The target is a TfoX N-terminal domain-containing protein from Eubacteriales.

Target sequence: MGYPEDGVVQTWLDALQGLNVRVKKMFGCYCLYCDNQPVGWLHEGVLSLREVGLTYLPDHLKRPSPGDSIQEIPIPLDDCHCLWLPQAVQDTADRRKEQGKGPHERKSRG

Starting nanobody, numbered sequentially and not by an antibody scheme: QVQLVESGGGLVQPGGSLRLSCAASGFILEYEVMTWVRQAPGKGPEWIAVILGSRATGRTDSTKGRFTISRDNAKNTLYLQMTSLKPEDTALYYCAKDDMSSGEDSFDYRGPGTQVTVSS

Predicted structure:
């Protein structure tokens, strides 16, 4: 597995070892996938994790309100070793996958 | 069935503007990595912009910030706003859903494209 030479990206990936995570470089930022679901991106040391309604995240994180144009949670690099982080990434992937299976999959024609 | 249908192309003079649309069905656009790609005659595809969630970014070397990707979640529609168009921007433009799991990027889930022709 080849990772970019960006040491900050590798720091995040090391903190998430044990999860099925991969990154894809896109125009100077990296899209983070967990279980093949795009869960957020890495840019300038920050992991912007998609907002999926997790209830256990610490209060210092700046979470969007429903209806805000930005629906991601910026997680600073200082939090990369926090014990809640791997669960947050995995739960985001799981909820993201369930959201993608909504009514359109059941009905299926568009 | 996943479908992507592009529109908004056409003939435009140099310096002009166009907004391309990509209507998506069969999946929720907001939850996917979505891209705009262009292909000029006789050339390979060129990825020009990507959006995931609220993060939108694009190539700066060839487009120099003239193209902006955006999304309307209520309409499940992706946009490419193009300004200061140049003859070099002439190409077939298509949107694509990036699929990391297949190892095949935009080719699995893309539309037929919309032609943009920049000429006097």
């Amino acid at each position: 597995m080849g990772y970019p030479e960006d040491g900050v990206v590798q720091t995040w990936l090391d903190a998430l070892q044990g999860l099925n995570v991969r990154v894809k470089k896109m125009f100077g930022c990296y899209c983070l996938y967990c279980d093949n679901q795009p869960v957020g991106w890495l840019h300038e040391g920050v992991l912007s994790l998609r907002e999926v309604g997790l209830t256990y995240l610490p209060d210092h994180l700046k979470r969007p309100s429903p209806g805000d144009s930005i629906q991601e949670i910026p997680i600073p690099l200082d939090d990369c070793h926090c014990l809640w982080l791997p669960q947050a990434v995995q739960d985001t992937a799981d909820r993201r996958k369930e959201q993608g299976k909504g009514p359109h999959e059941r009905k299926s024609r568009g | 069935q996943v479908q992507l249908v592009e529109s908004g192309g056409g003939l435009v003079q140099p310096g002009g503007s166009l907004r391309l649309s990509c209507a998506a069905s069969g999946f929720i656009l907001e939850y996917e990595v979505m891209t705009w790609v262009r292909q000029a005659p006789g050339k390979g595809p060129e990825w020009i912009a990507v959006i995931l969630g609220s993060r939108a970014t694009g190539r700066t070397d060839s487009t120099k910030g003239r193209f902006t990707i955006s999304r309307d979640n209520a309409k499940n529609t992706l946009y490419l706003q193009m300004t200061s168009l140049k003859p070099e921007d002439t190409a077939l433009y298509y949107c694509a859903k990036d699929d990391m799991s297949s190892g095949e990027d935009s080719f699995d889930y893309r539309g037929p494209g919309t032609q943009v022709t920049v000429s006097s």

All structures and binding effects here are model predictions, and none has been measured in an experiment.

## Mutant 1: R to S at position 55

We begin in CDR2, where the binder's R55 lies against target W41 and H43. With S in its place, predicted binding deteriorates relative to the starting design, which remains the parent. The mutant has no reliable pose, but S is probably too short to cover those two rings.

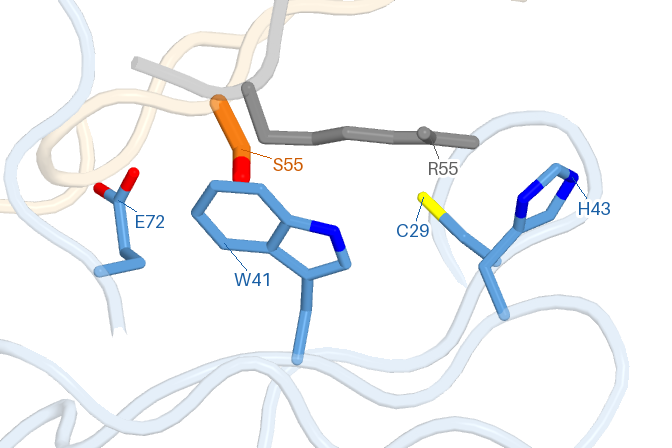
R to S at position 55, overlaid on the parent's pose, with the old side chain gray, the new one orange and target C29, W41, H43 and E72 blue. Here and below, any dashes link polar atoms that lie close in one sampled model; the discussion ignores those that don't recur across predictions.

## Mutant 2: I to N at position 28

I28, in CDR1, only grazes target Q99. The thing to know about N here is that it weakens the modelled interaction, so I28 stays. The mutant cannot be placed with confidence, and so marginal a contact does little to explain the loss.

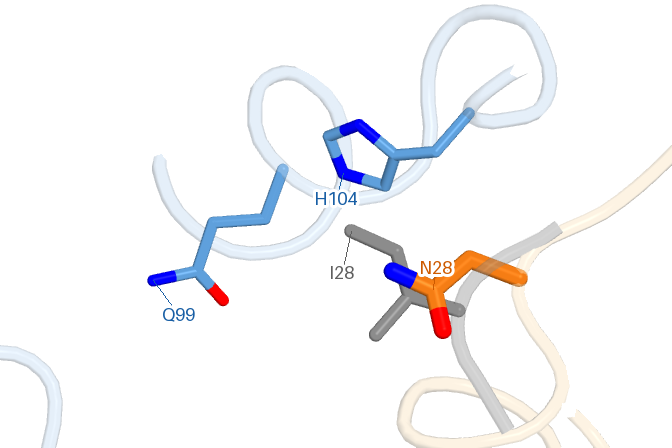
I to N at position 28, with target Q99 and H104.

## Mutant 3: G to R at position 58

G58 of CDR2 just brushes target F27. Engineered into the parent, R is predicted to loosen binding and is dropped. With no trustworthy pose, I can only suggest that a long, charged side chain is awkward beside that ring.

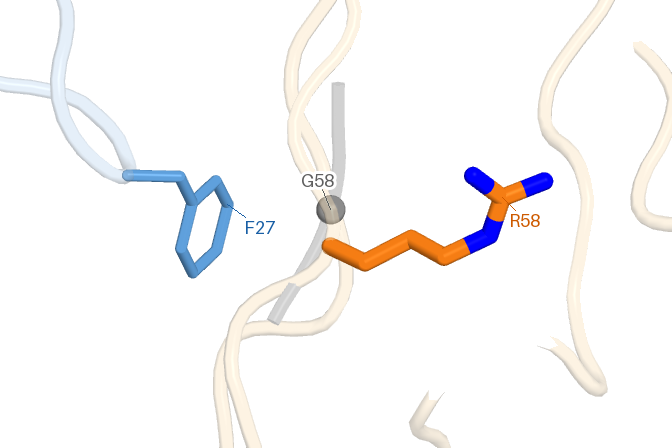
G to R at position 58, overlaid on the parent's pose, with target F27.

## Mutant 4: D to W at position 98

In CDR3, D98 rests against target K24, forms a salt bridge with it and hydrogen bonds to target Y33. For W, the predicted outcome is a loss of affinity, and D98 stays. The new geometry is uncertain, but a neutral indole cannot replace the charge pair, which is the likely cost.

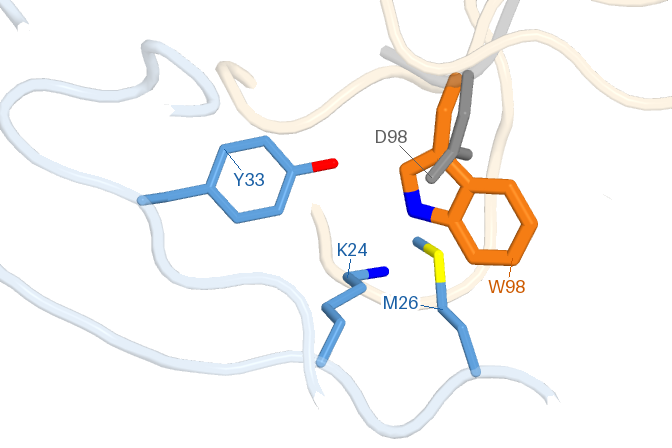
D to W at position 98, with target K24, M26 and Y33.

## Mutant 5: G to R at position 53

G53 in CDR2 makes glancing contact with target R50 and E72. With R here, computed binding deteriorates sharply, and the parent stands. No dependable pose emerges. One possibility is that the added positive charge sits badly beside target R50, despite the nearby acid.

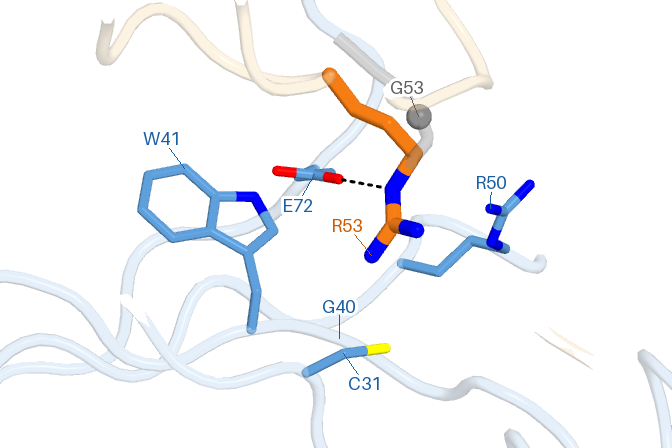
G to R at position 53, with target W41, R50 and E72.

## Mutant 6: D to F at position 105

D105, in CDR3, has no consistent contact with the target. Putting F there greatly strengthens the predicted interaction, and this mutant becomes the parent.

The ring lies against target K24, K25 and M26, where the methionine and the aliphatic stems of the lysines plausibly offer a surface better suited to an aromatic than to a short acid. Other binder residues engage too: S102 gains backbone hydrogen bonds to target R22 and K24, and V33 meets target C31. The ring may therefore help seat the whole loop.

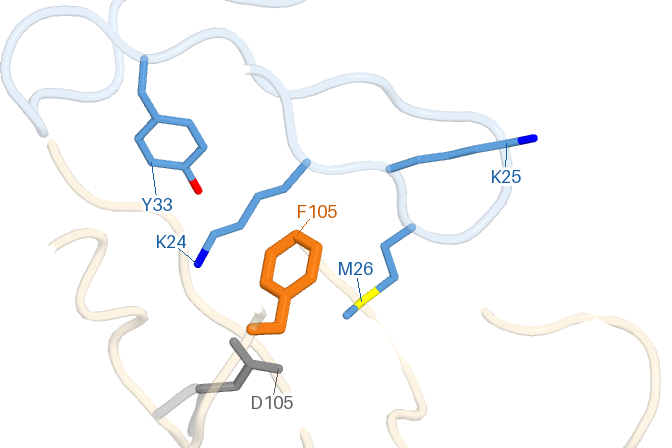
D to F at position 105, with target K24, K25, M26 and Y33.

## Mutant 7: R to I at position 59

R59 of CDR2 leans on target F27. Built into the new parent, I loosens modelled binding and is not kept. It scarcely reaches F27, suggesting that length matters more here than hydrophobicity. The neighbours also shift: binder R55, A56 and T60 pick up contacts, but R55 loses target W41 and its hydrogen bond to H43, and binder L52 leaves target P38.

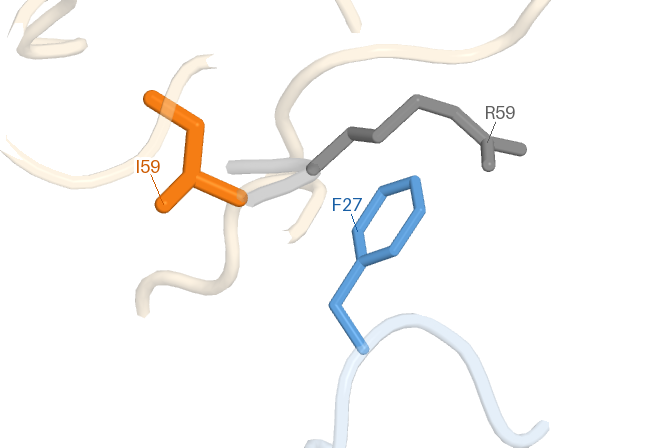
R to I at position 59, with target F27.

## Mutant 8: R to N at position 55

In this parent, R55 covers target W41 and H43 and also hydrogen bonds to H43. For N, the prediction is a large loss of affinity, so R55 stays. N55 makes no lasting target contact, and binder V33 loses target Y33, although binder T60 gains target F27. A short polar side chain apparently cannot span the gap to the rings.

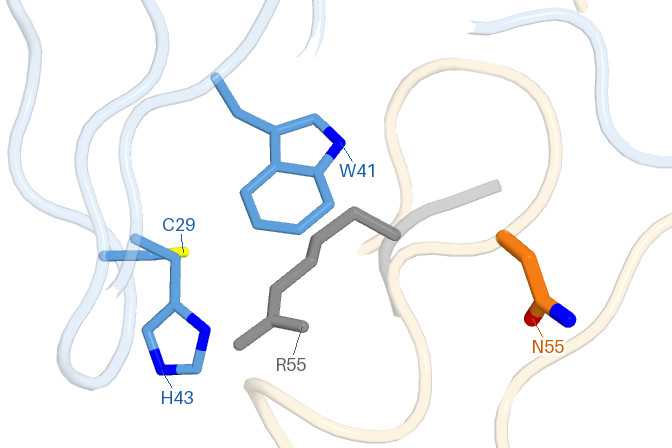
R to N at position 55, with target C29, W41 and H43.

## Mutant 9: R to V at position 59

This substitution again removes the R that sits against target F27. Relative to the parent, predicted binding deteriorates, and R59 is retained. Like I, V hardly touches the ring. Despite some new contacts along CDR2, binder L52 comes off target P38 and G40, and binder R55 off target W41. Both short, β-branched residues seem to disturb how the loop sits.

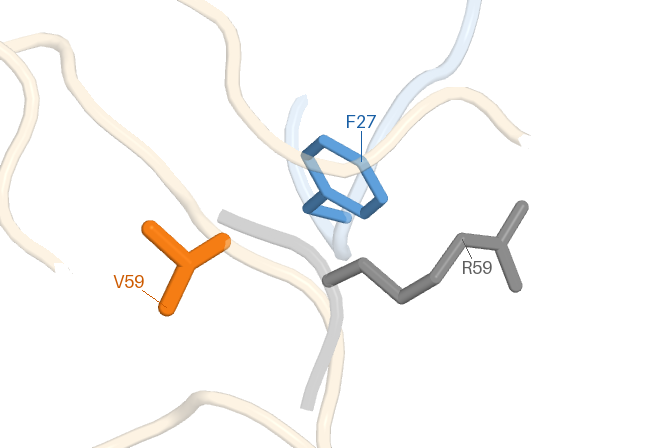
R to V at position 59, with target F27.

## Mutant 10: S to L at position 54

S54 in CDR2 touches target I70 and hydrogen bonds to target E72 through both backbone and side chain. L severely weakens the computed interaction and is discarded. It reaches target S69 and I70, but both bonds to E72 go, and binder R55 trades target H43 for a hydrogen bond to S48. Hydrophobic bulk appears to be poor compensation for that polar anchor.

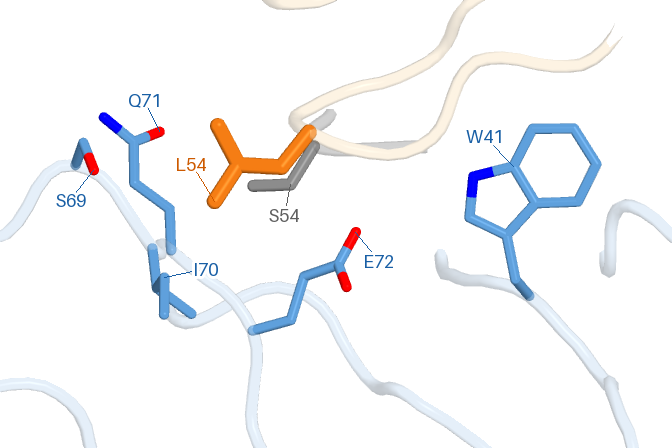
S to L at position 54, with target S69, I70 and E72.

## Mutant 11: M to P at position 100

M100 of CDR3 lies among target R22, K24, Y33 and N36. Engineered into the parent, P tightens predicted binding and is carried forward with F105.

P100 keeps the packing with target Y33 and N36, and both it and binder S101 now make backbone hydrogen bonds to target R22. Since proline restricts the backbone, my reading is that it holds CDR3 in a shape that suits this target strand, outweighing the packing that M supplied.

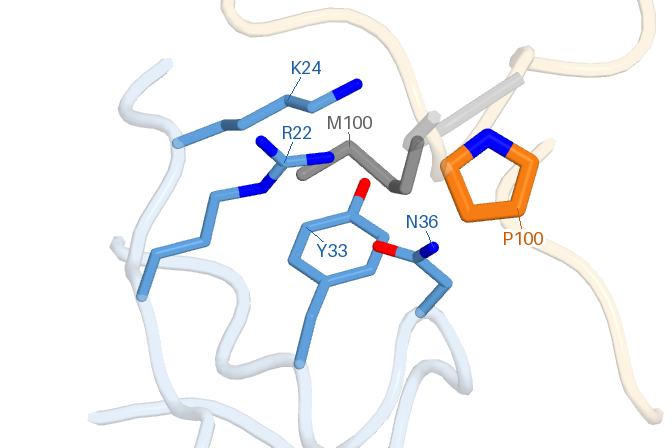
M to P at position 100, with target R22, K24, Y33 and N36.

## Mutant 12: R to F at position 55

R55 now contacts target C29, W41 and H43, with a hydrogen bond to H43. For F, the predicted outcome is essentially no change in affinity, and the parent keeps R. F55 covers the same residues without the hydrogen bond, while binder S54 loses target I70. Taken with S and N, this suggests that the site mainly needs a large side chain with a flat face, charged or not.

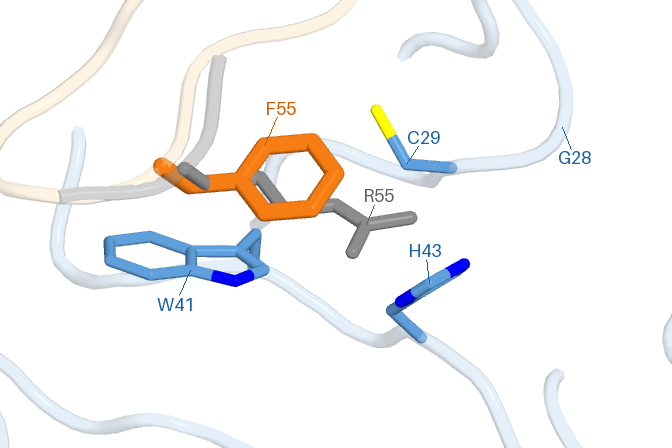
R to F at position 55, with target C29, W41 and H43.

## Mutant 13: Y to R at position 31

The binder's Y31, in CDR1, rests on R96 and Q99 of a target helix. With R, modelled binding deteriorates badly, so Y31 stays. R31 makes a backbone hydrogen bond to R96 but loses the packing, and binder V33 and R55 lose packing with target C31 and H43, respectively. Removing the ring and bringing a positive charge near R96 probably both contribute.

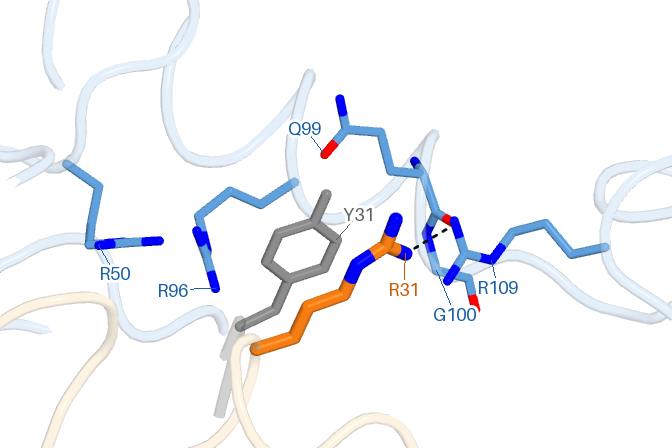
Y to R at position 31, with target R50, R96, Q99 and G100.

## Mutant 14: G to V at position 58

Binder G58 still sits at the very edge of target F27. V leaves the predicted interaction about where it was, and the parent is unchanged. V58 likewise only skims the ring, while binder Y31 gains a backbone hydrogen bond to target R96. Glycine thus seems dispensable, and the earlier loss with R more likely reflects its length or charge.

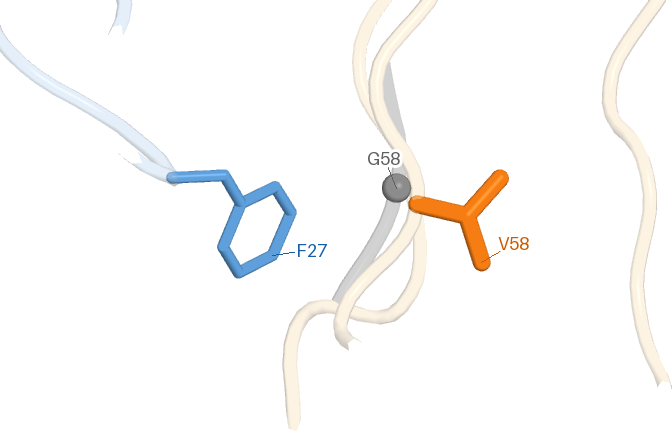
G to V at position 58, with target F27.

## Mutant 15: S to M at position 54

Here a flexible side chain replaces the S that touches target I70 and hydrogen bonds to E72. Introduced into the parent, M is predicted to loosen binding greatly and is rejected. It contacts only target S69, and binder R55 again shifts from target H43 toward S48. That L and M behave alike points to a need for a small residue that can bond to E72.

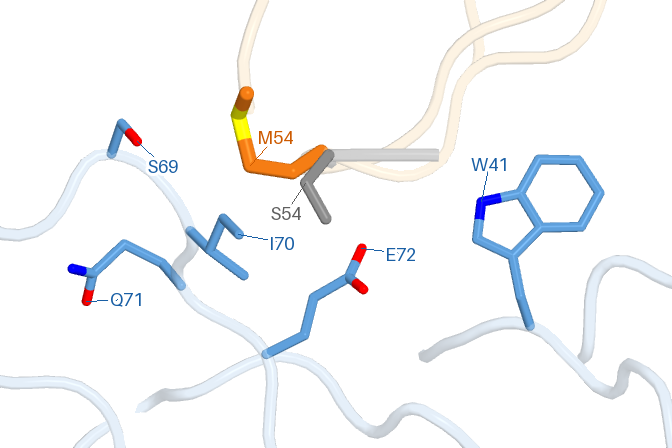
S to M at position 54, with target S69, I70 and E72.

## Mutant 16: P to I at position 100

P100 sits against target Y33 and N36, its backbone bonded to target R22. For I, the expected outcome is a loss of affinity, and P stays. I100 keeps all of these contacts, but neighbouring S101 loses its backbone bond to R22. This fits the idea that proline contributes through loop shape.

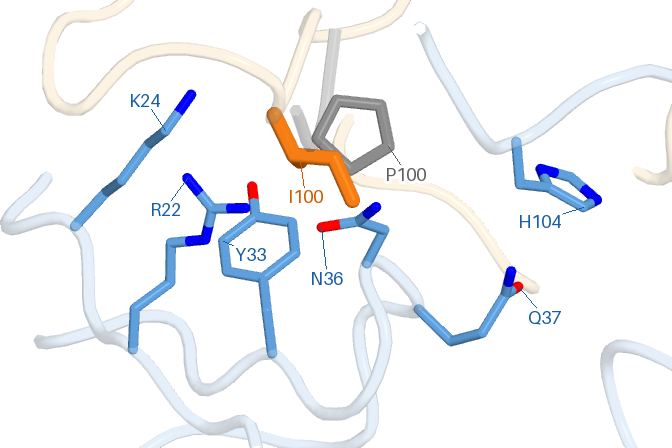
P to I at position 100, with target R22, Y33 and N36.

## Mutant 17: P to R at position 100

The same proline, in contact with target R22, Y33 and N36, now gives way to a long, charged residue. Predicted binding falls below the parent's, so P is retained. R100 keeps R22 and N36, leaves Y33, and reaches target P38 and Q37, hydrogen bonding to the latter. Binder S101 again loses its bond to R22, which M, I and R all fail to support.

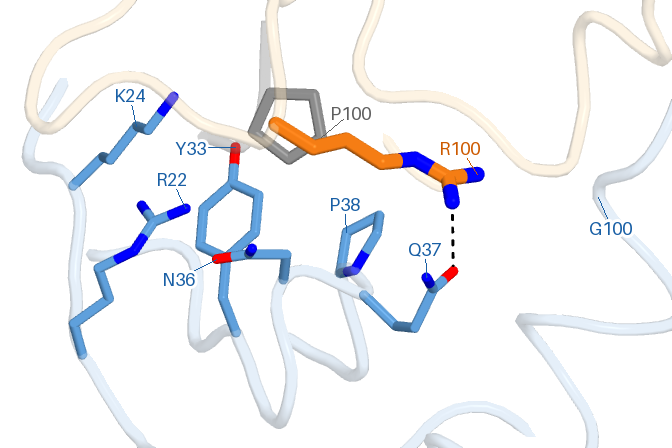
P to R at position 100, with target R22, Y33, N36, Q37 and P38.

## Mutant 18: G to Y at position 53

G53 lies in faint contact with target W41, R50 and E72. The thing to know about Y here is that it strengthens the predicted interaction, and it is kept.

Y53 fits among target P38, V39, R50, E72 and R96 and hydrogen bonds to the backbone of P38. In exchange, binder E30 loses its backbone bond to target R50, and binder L52 loses target W41. There is evidently room for a large residue, so R probably suffered from placing its charge near the target's arginines, whereas a neutral ring can lie against them.

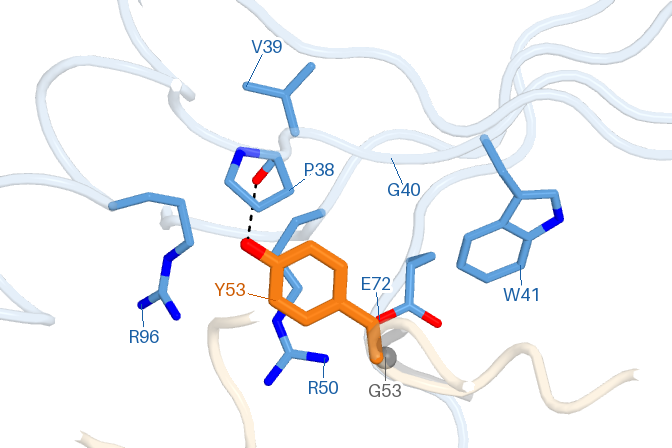
G to Y at position 53, with target P38, V39, R50, E72 and R96.

## What the target wants

The best design carries D to F at position 105, M to P at position 100 and G to Y at position 53. It has a confidently modelled interface and is predicted to bind far better than the start.

Its sequence: QVQLVESGGGLVQPGGSLRLSCAASGFILEYEVMTWVRQAPGKGPEWIAVILYSRATGRTDSTKGRFTISRDNAKNTLYLQMTSLKPEDTALYYCAKDDPSSGEFSFDYRGPGTQVTVSS

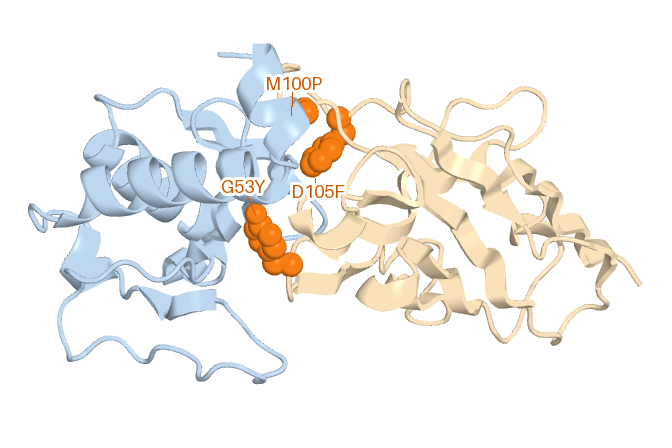
The whole final complex, with the target pale blue, the binder pale orange and the side chains that differ from the start as orange spheres.

In CDR3, the predictions favor a loop held against the target strand running from R22 to M26. That means an aromatic at binder position 105, proline at 100 to support the backbone hydrogen bonds, and an acid at 98 to pair with target K24.

In CDR2, they favor Y at 53 to fill the space beside target P38 and R50, and a small hydroxyl at 54 for target E72. Position 55 does best with a large, flat-ended side chain, R or F, over target W41 and H43, and 59 with the reach of R toward target F27. Position 58 accepts G or V. In CDR1, Y at 31 suits the target helix, and I is preferred to N at 28.

The largest predicted penalties come from R at binder positions 31 or 53, both near target arginines, from bulky hydrophobics at 54, and from N at 55. The predictions also argue against S at 55, R at 58, short branched residues at 59, W at 98, and giving up the proline at 100.